Researcher: A binder has to repay the cost of stripping water from a site that mixes greasy side chains, charges and exposed backbone. Here that site is on a probable chorismate pyruvate-lyase from Ferrimonas.

The target sequence is: MTATTLEALNQADVHPVIDLTLPPGKLLPWLQDKGSLTLKLKALCRRFEVEPLQEGVGPALQPGPGWDLGQSLWQRVVLLKLDGVPWVYAITEVPGSTLASSTIDFPNLGNQPLGERLFASGSLVRGPLQVCRYGGRSSASLQAKKLGYPVADGLWGRQREFELEGQSLRVSEVFLPPAYQTLLLSA

The starting 67-residue minibinder is: QVTIEMVAPGDNFLPDEALIRSLLRRGLTVTVTARLPDGRIKRVEYRQRGEDVVIVRFLPDLPRARR

Modelled complex:
């Protein structure tokens, strides 16, 4: 078989690995863990920090539990940092009804870890957890690029719905490239 | 809903992302069923959530197809 024929055949028979369908193997247990991600992350570092990036009221870009597309939501975006290194881009989406009825003061969380407040609540109901692929133009991918990390076609994360005192909210947690480096290399 | 059946040489051989994305943009749920060399059948379900987010559900493996 000539070199040109072999190359053409090889290209036709092999697809490049596409991250869309499979996260790296050691990342999947973290994506699917229904417990507190904050507690698991704290176990990996000496200093765990929450860095707020933005918060405020704006229209929902996706429908969610208890809200429609375009409905007004309170949103909080943070980085979860381990020993100064950003591992997770986290988004909390809270409809007005949940804000009005909740004992958690979401707008005044500051740099407090939301996961610890949620899991400490006696009325927390944990809903579906969904593994998600966040494309290269998602806010998480854009933030990773702004932080100086290469992001080819996306990042892996998860969304989880919660009910607090009968009212819904959604938390999204997207792993950033430093987490991949550490979790994939740790045996 | 669409099911794509394939034979994979291992975990590194996946269907074309462009095909999956085009089906998702049409509002379809896509399930990929892949037979691995050891006979396991891996299943992954994809569903669009917003323009830049795809829900990925790793379904339990099916038993080997042969009895």
């Amino acid at each position: 078989m000539t070199a040109t024929t072999l190359e053409a055949l090889n290209q036709a028979d092999v697809h490049p690995v596409i991250d869309l369908t499979l996260p790296p193997g050691k990342l999947l247990p973290w994506l699917q863990d229904k417990g507190s991600l904050t507690l698991k992350l704290k176990a990996l570092c000496r200093r765990f920090e929450v860095e707020p990036l933005q918060e405020g009221v704006g229209p929902a870009l996706q429908p969610g539990p208890g809200w429609d597309l375009g409905q007004s939501l309170w949103q909080r975006v943070v980085l979860l940092k381990l020993d100064g290194v950003p591992w997770v881009y986290a988004i909390t989406e809270v409809p007005g009804s949940t804000l009005a009825s909740s004992t958690i003061d979401f707008p005044n969380l500051g740099n407090q870890p939301l996961g610890e407040r949620l899991f400490a609540s006696g009325s927390l109901v944990r809903g579906p957890l969904q593994v998600c692929r966040y494309g290269g133009r998602s806010s998480a991918s854009l933030q990773a690029k702004k932080l100086g990390y290469p992001v080819a076609d996306g990042l892996w994360g998860r969304q989880r719905e919660f009910e607090l005192e009968g009212q819904s909210l959604r938390v999204s947690e997207v792993f950033l490239p430093p987490a991949y480096q550490t979790l994939l290399l740790s045996a | 809903q669409v099911t794509i059946e394939m034979v994979a040489p291992g975990d590194n051989f996946l269907p074309d992302e462009a095909l999956i994305r085009s089906l998702l943009r049409r509002g379809l749920t896509v399930t990929v069923t892949a037979r691995l060399p050891d006979g396991r059948i891996k299943r992954v379900e994809y569903r669009q959530r917003g323009e830049d987010v795809v829900i990925v559900r790793f379904l339990p493996d099916l038993p080997r197809a042969r009895r």

Modeller: Every structure, gain, loss and neutral effect we discuss is computed rather than measured.

Researcher: Is E to W at binder position 51 harmful or helpful to the complex?

Modeller: Helpful, by prediction, so this mutant becomes the running best. The loop glutamate forms a salt bridge with target R137, which tryptophan only grazes. The pose shifts and binder D52 gains a hydrogen bond to the backbone of target R137, so the benefit may be indirect.

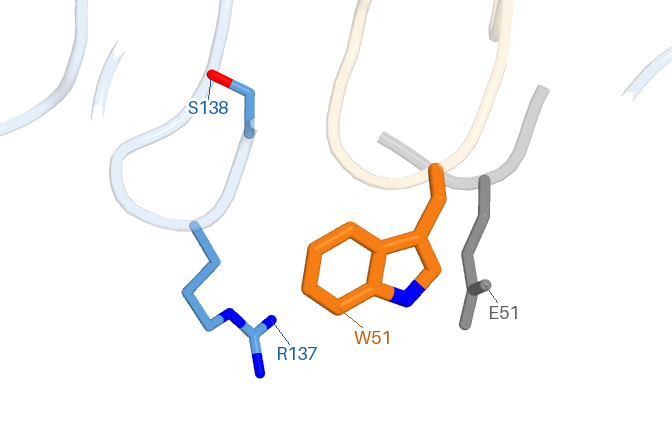
E to W at position 51, with the old side chain gray, the new one orange and target R137 and S138 blue. The close-ups each come from a single predicted structure, whose polar contacts are dashed; the text goes by what most predictions agree on, which may be fewer bonds.

Researcher: Are E to N at position 17 and R to N at position 21 worth making together?

Modeller: Probably, yes. A gain is predicted, and both carry forward. In the first helix, E17 lies against target I18, near the like-charged D153; N17 instead hydrogen-bonds to target D19 and the L20 backbone. R21 hardly reaches the target, whereas N21 meets target V17 and hydrogen-bonds to the I18 backbone. Short amides seem to suit this loop, though the pose shifts and neither substitution can take sole credit.

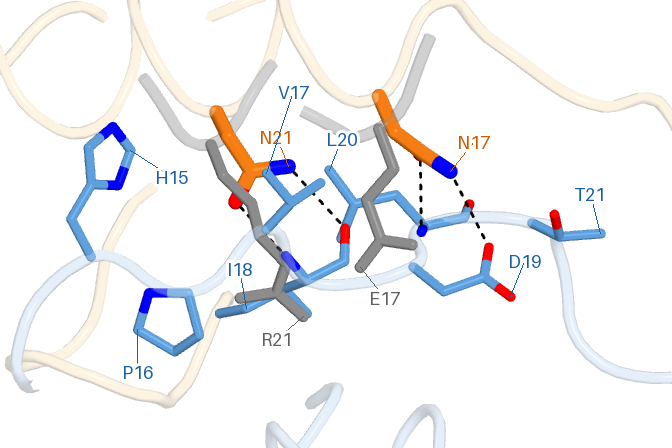
E to N at position 17 and R to N at position 21, beside target H15 through T21.

Researcher: Does the mutant with G to S at position 50 bind more tightly than the running best?

Modeller: No, about as tightly in the model, so glycine stays. Either loop residue only brushes target Q62.

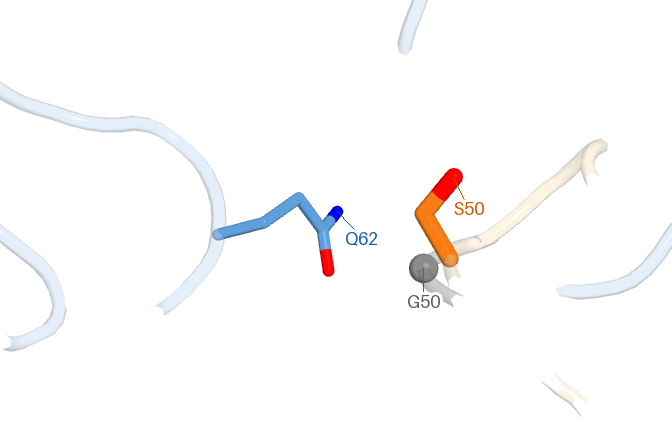
G to S at position 50, near target Q62.

Researcher: Is changing W back to E at position 51 favourable or unfavourable?

Modeller: Neither; it is predicted to be neutral, and tryptophan stays. Both now only graze target R137, with no salt bridge. The contacts don't explain why tryptophan's earlier advantage disappears.

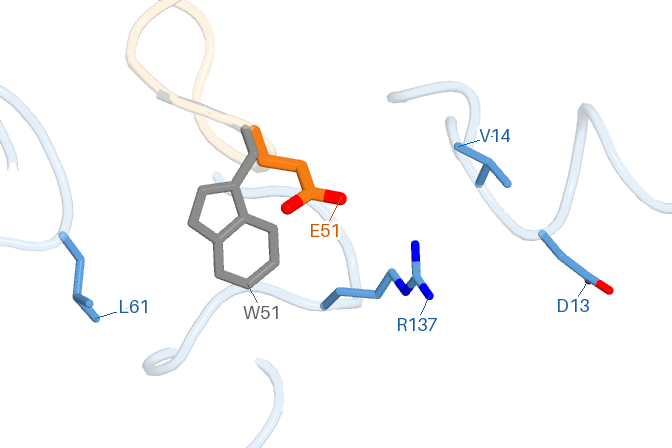
W to E at position 51, with target D13, V14, L61 and R137.

Researcher: Do S to T at position 22 and R to K at position 49 hurt or help?

Modeller: They hurt predicted binding. Helix position 22 makes no lasting contact either way. On the third strand, lysine keeps the positive charge near target R170 but loses arginine's hydrogen bonds to target Q130 and Q159. That is the likelier cause, though the pair doesn't isolate it.

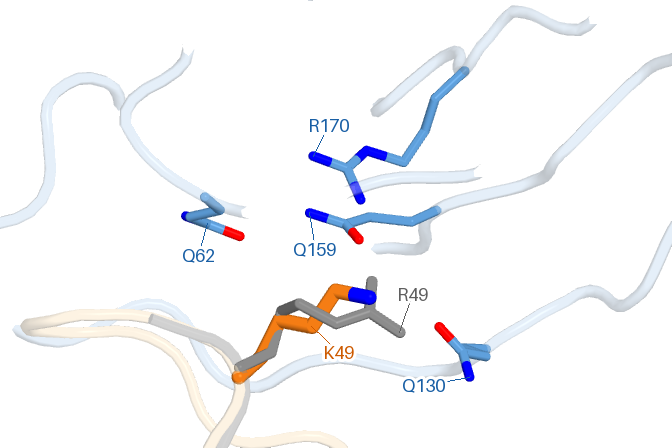
R to K at position 49, with target Q62, Q130, Q159 and R170.

Researcher: Is R to H at position 25 harmful or helpful?

Modeller: Neither; the prediction is roughly neutral, and arginine stays. Both helix residues rest against target H15.

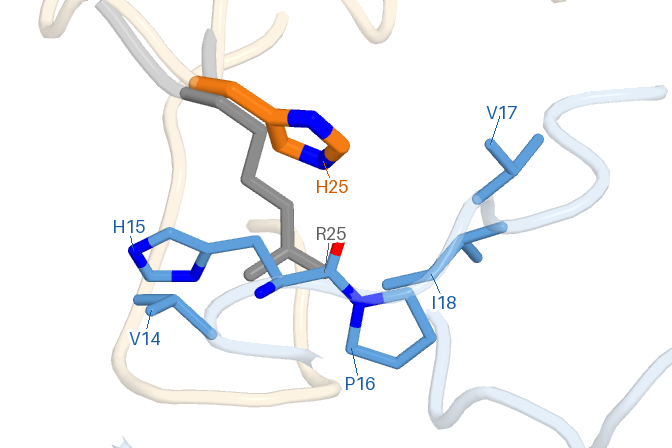
R to H at position 25, beside target V14 through I18.

Researcher: What about Y to Q at position 46? Is it worth it?

Modeller: Probably not; binding is predicted to fall. This third-strand tyrosine lies against target L20 and hydrogen-bonds to its backbone. Glutamine bonds to target R133 instead, the pose shifts, and binder N17 loses target D19. The new bond apparently cannot cover those losses.

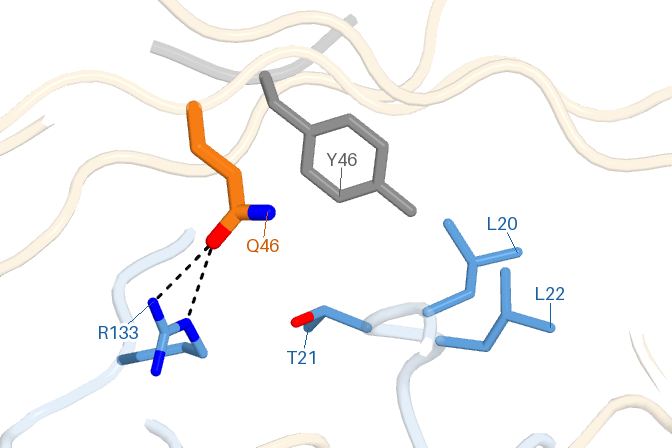
Y to Q at position 46, with target L20, T21, L22 and R133.

Researcher: Does V to W at position 56 give tighter binding?

Modeller: No, predicted binding is far weaker. Valine, on the fourth strand, pairs backbones with target V131 and touches target W156. Tryptophan keeps both contacts and also presses against target L20 through P23, while binder N21 and D52 lose some packing. The large ring probably crowds a space suited to something small.

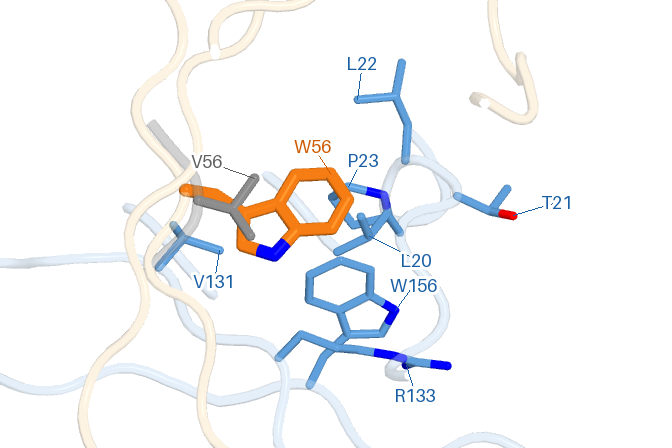
V to W at position 56, among target L20 through P23, V131, R133 and W156.

Researcher: Are R to L at position 25 and V to R at position 54 favourable or unfavourable?

Modeller: Unfavourable, as computed. Leucine gives up the contact with target H15. On the fourth strand, arginine keeps the backbone bond to target R133 but trades valine's nonpolar contacts with target I18 and L20 for a like charge beside R133. Either substitution could contribute.

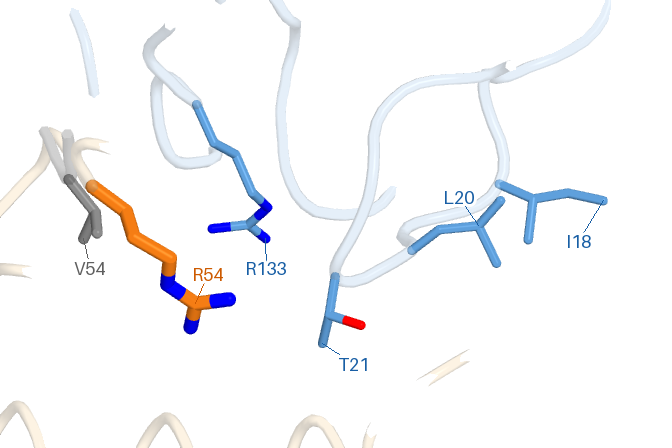
V to R at position 54, with target I18, L20, T21 and R133.

Researcher: Does Y to V at position 46 hurt or help?

Modeller: It hurts in the model. Valine still touches target L20 but cannot hydrogen-bond to it, and binder I20 and V54 lose their contacts with that leucine. The smaller side chain seems to loosen the surrounding cluster.

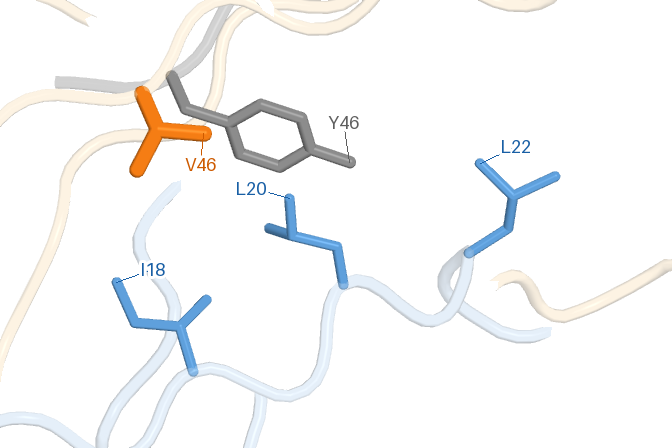
Y to V at position 46, with target I18, L20 and L22.

Researcher: Are L to F at position 14 and R to E at position 49 harmful or helpful?

Modeller: Harmful, by prediction. In the binder's loop, phenylalanine settles against target T21, which leucine only skims. Glutamate gains a salt bridge with target R170 but, like lysine, loses the bonds to target Q130 and Q159. Those may matter more than matching charges, although both mutants at position 49 carry a second substitution.

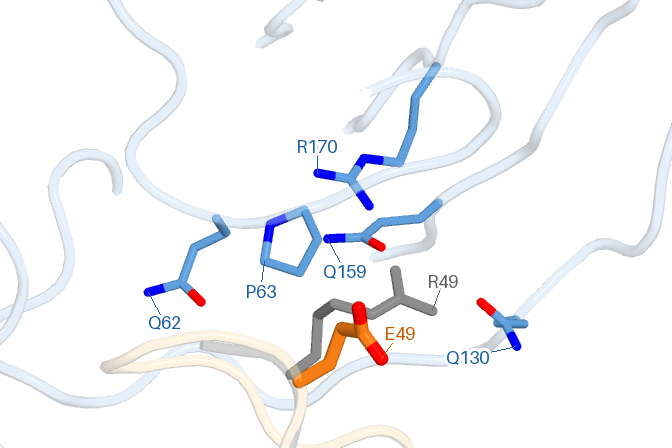
R to E at position 49, with target Q62, Q130, Q159 and R170.

Researcher: Is V to N at position 54 worth making?

Modeller: Probably not; weaker binding is expected. The backbone bond to target R133 survives, but contact with target I18 and L20 goes and the pose shifts. A polar amide is probably a poor partner for those greasy side chains.

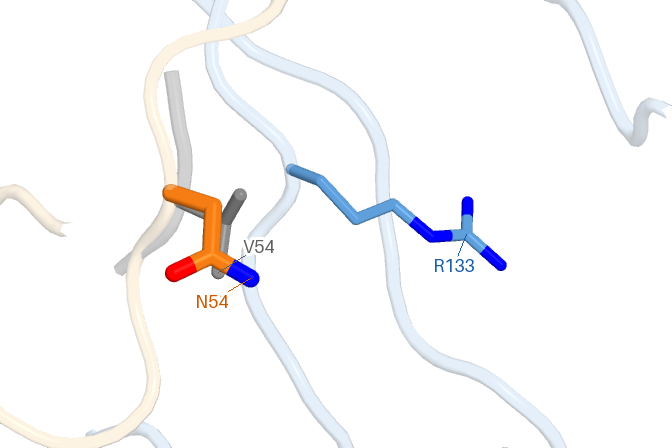
V to N at position 54, near target R133, with the old binder laid onto the new pose.

Researcher: Does the mutant with N to Y at position 17 bind more tightly?

Modeller: No, far less tightly in the prediction. Tyrosine only skims the loop, losing asparagine's hydrogen bonds to target D19 and L20, and binder Y46 loses its bond to target L20 too. This suggests the small amide helps hold the loop in place.

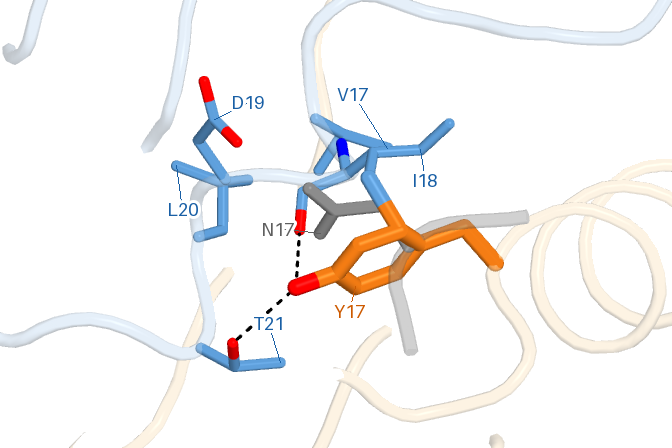
N to Y at position 17, beside target V17 through T21.

Researcher: Are V to L at position 44 and W to Y at position 51 favourable or unfavourable?

Modeller: Unfavourable in the model. Tyrosine sits more firmly against target R137 than tryptophan does, but leucine, on the third strand, loses valine's contact with target L22. Binder Y46 also loses its hydrogen bond. Disturbed packing along the target loop is plausible, but the blame can't be divided.

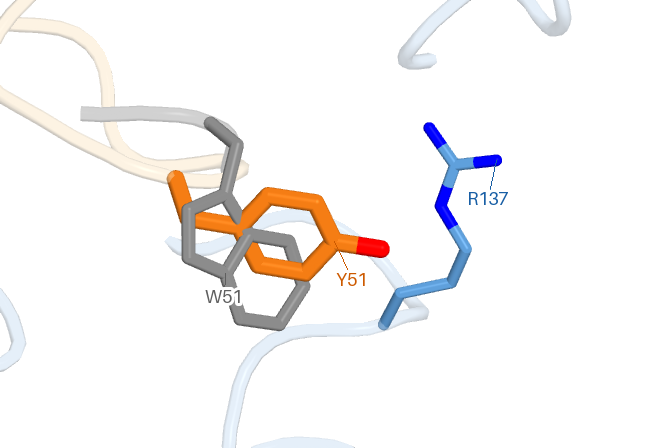
W to Y at position 51, near target R137, with the old binder laid onto the new pose.

Researcher: Does L to S at position 14 hurt or help?

Modeller: It helps predicted binding and joins the running best. Where leucine only brushes target D19 and T21, serine hydrogen-bonds to T21, and neighbouring binder F13 gains a backbone bond with target L22. A small hydroxyl side chain may let the two loops fit more closely.

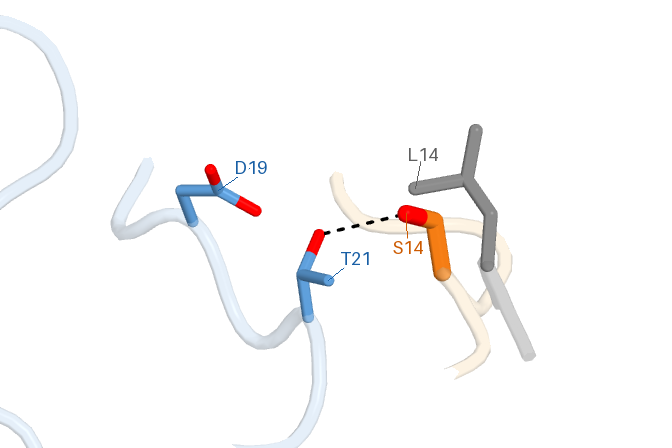
L to S at position 14, with target D19 and T21.

Researcher: Are V to N at position 54 and I to V at position 55 harmful or helpful together?

Modeller: Very harmful, as computed. N54 keeps target I18 and the backbone bond but loses target L20. Position 55 touches target Q130 either way, while binder V53 loses target C132. The drop is larger than for asparagine alone, but the running best has also changed, so position 55 may not be responsible.

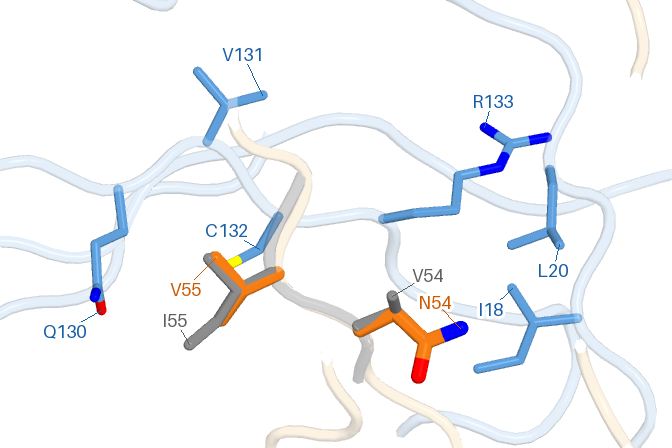
V to N at position 54 and I to V at position 55, with target I18, L20 and Q130 through R133.

Researcher: Are N to R at position 17 and N to F at position 21 worth it?

Modeller: Probably not; binding is predicted to fall sharply. Arginine leans on target V17 and L20, and phenylalanine on target H15 and P16, but the asparagines' hydrogen bonds vanish. Bulk seems a poor replacement for them.

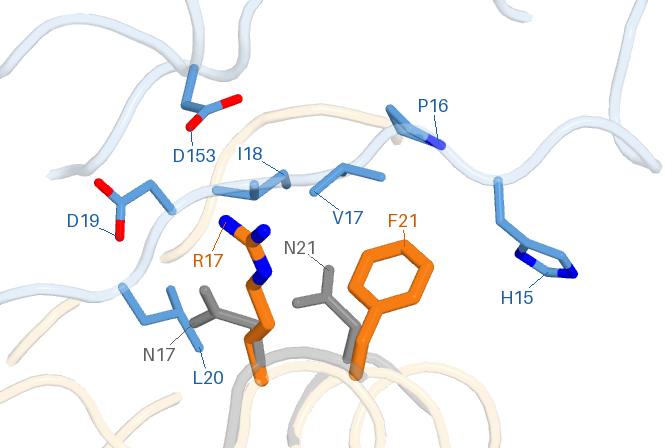
N to R at position 17 and N to F at position 21, with target H15 through L20 and D153.

Researcher: Does Y to F at position 46 give tighter binding?

Modeller: No, predicted binding is about the same, so tyrosine stays. Phenylalanine loses the hydrogen bond but still lies against target L20. Given the losses with glutamine and valine, the aromatic ring appears to matter more than the hydroxyl.

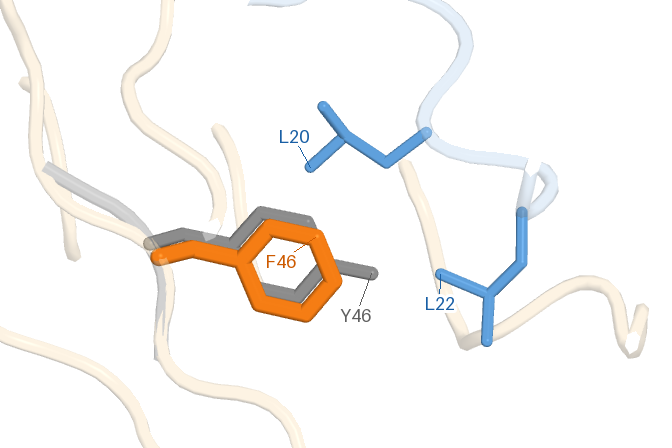
Y to F at position 46, with target L20 and L22.

Researcher: Which design ranks highest overall?

Modeller: The one with S14, N17, N21 and W51. It is predicted to bind far better than the start, with a confidently modelled interface.

Its sequence is: QVTIEMVAPGDNFSPDNALINSLLRRGLTVTVTARLPDGRIKRVEYRQRGWDVVIVRFLPDLPRARR

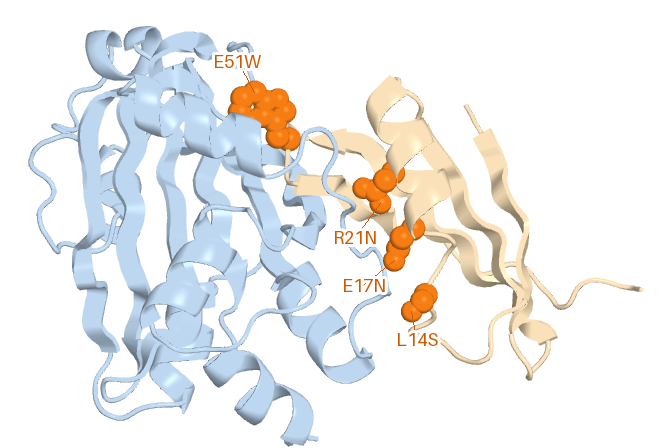
The final complex, with the target pale blue, the binder pale orange and side chains that differ from the start as orange spheres.

Researcher: So what does this target want from a binder?

Modeller: Along the target loop from H15 to L22, the predictions favour small hydrogen-bonding side chains: serine at binder position 14 and asparagines at 17 and 21. Around target L20 they favour an aromatic ring at binder position 46 and a compact nonpolar residue at 54. Binder D52, V54 and V56 pair backbones with target G135, R133 and V131, and arginine at 49 seems worth keeping for its bonds to the target's glutamines.

Binder positions 25, 50 and 51 tolerate some change. The predictions argue against bulk at 17 or 56, polar or charged side chains at 54, and losing the ring at 46.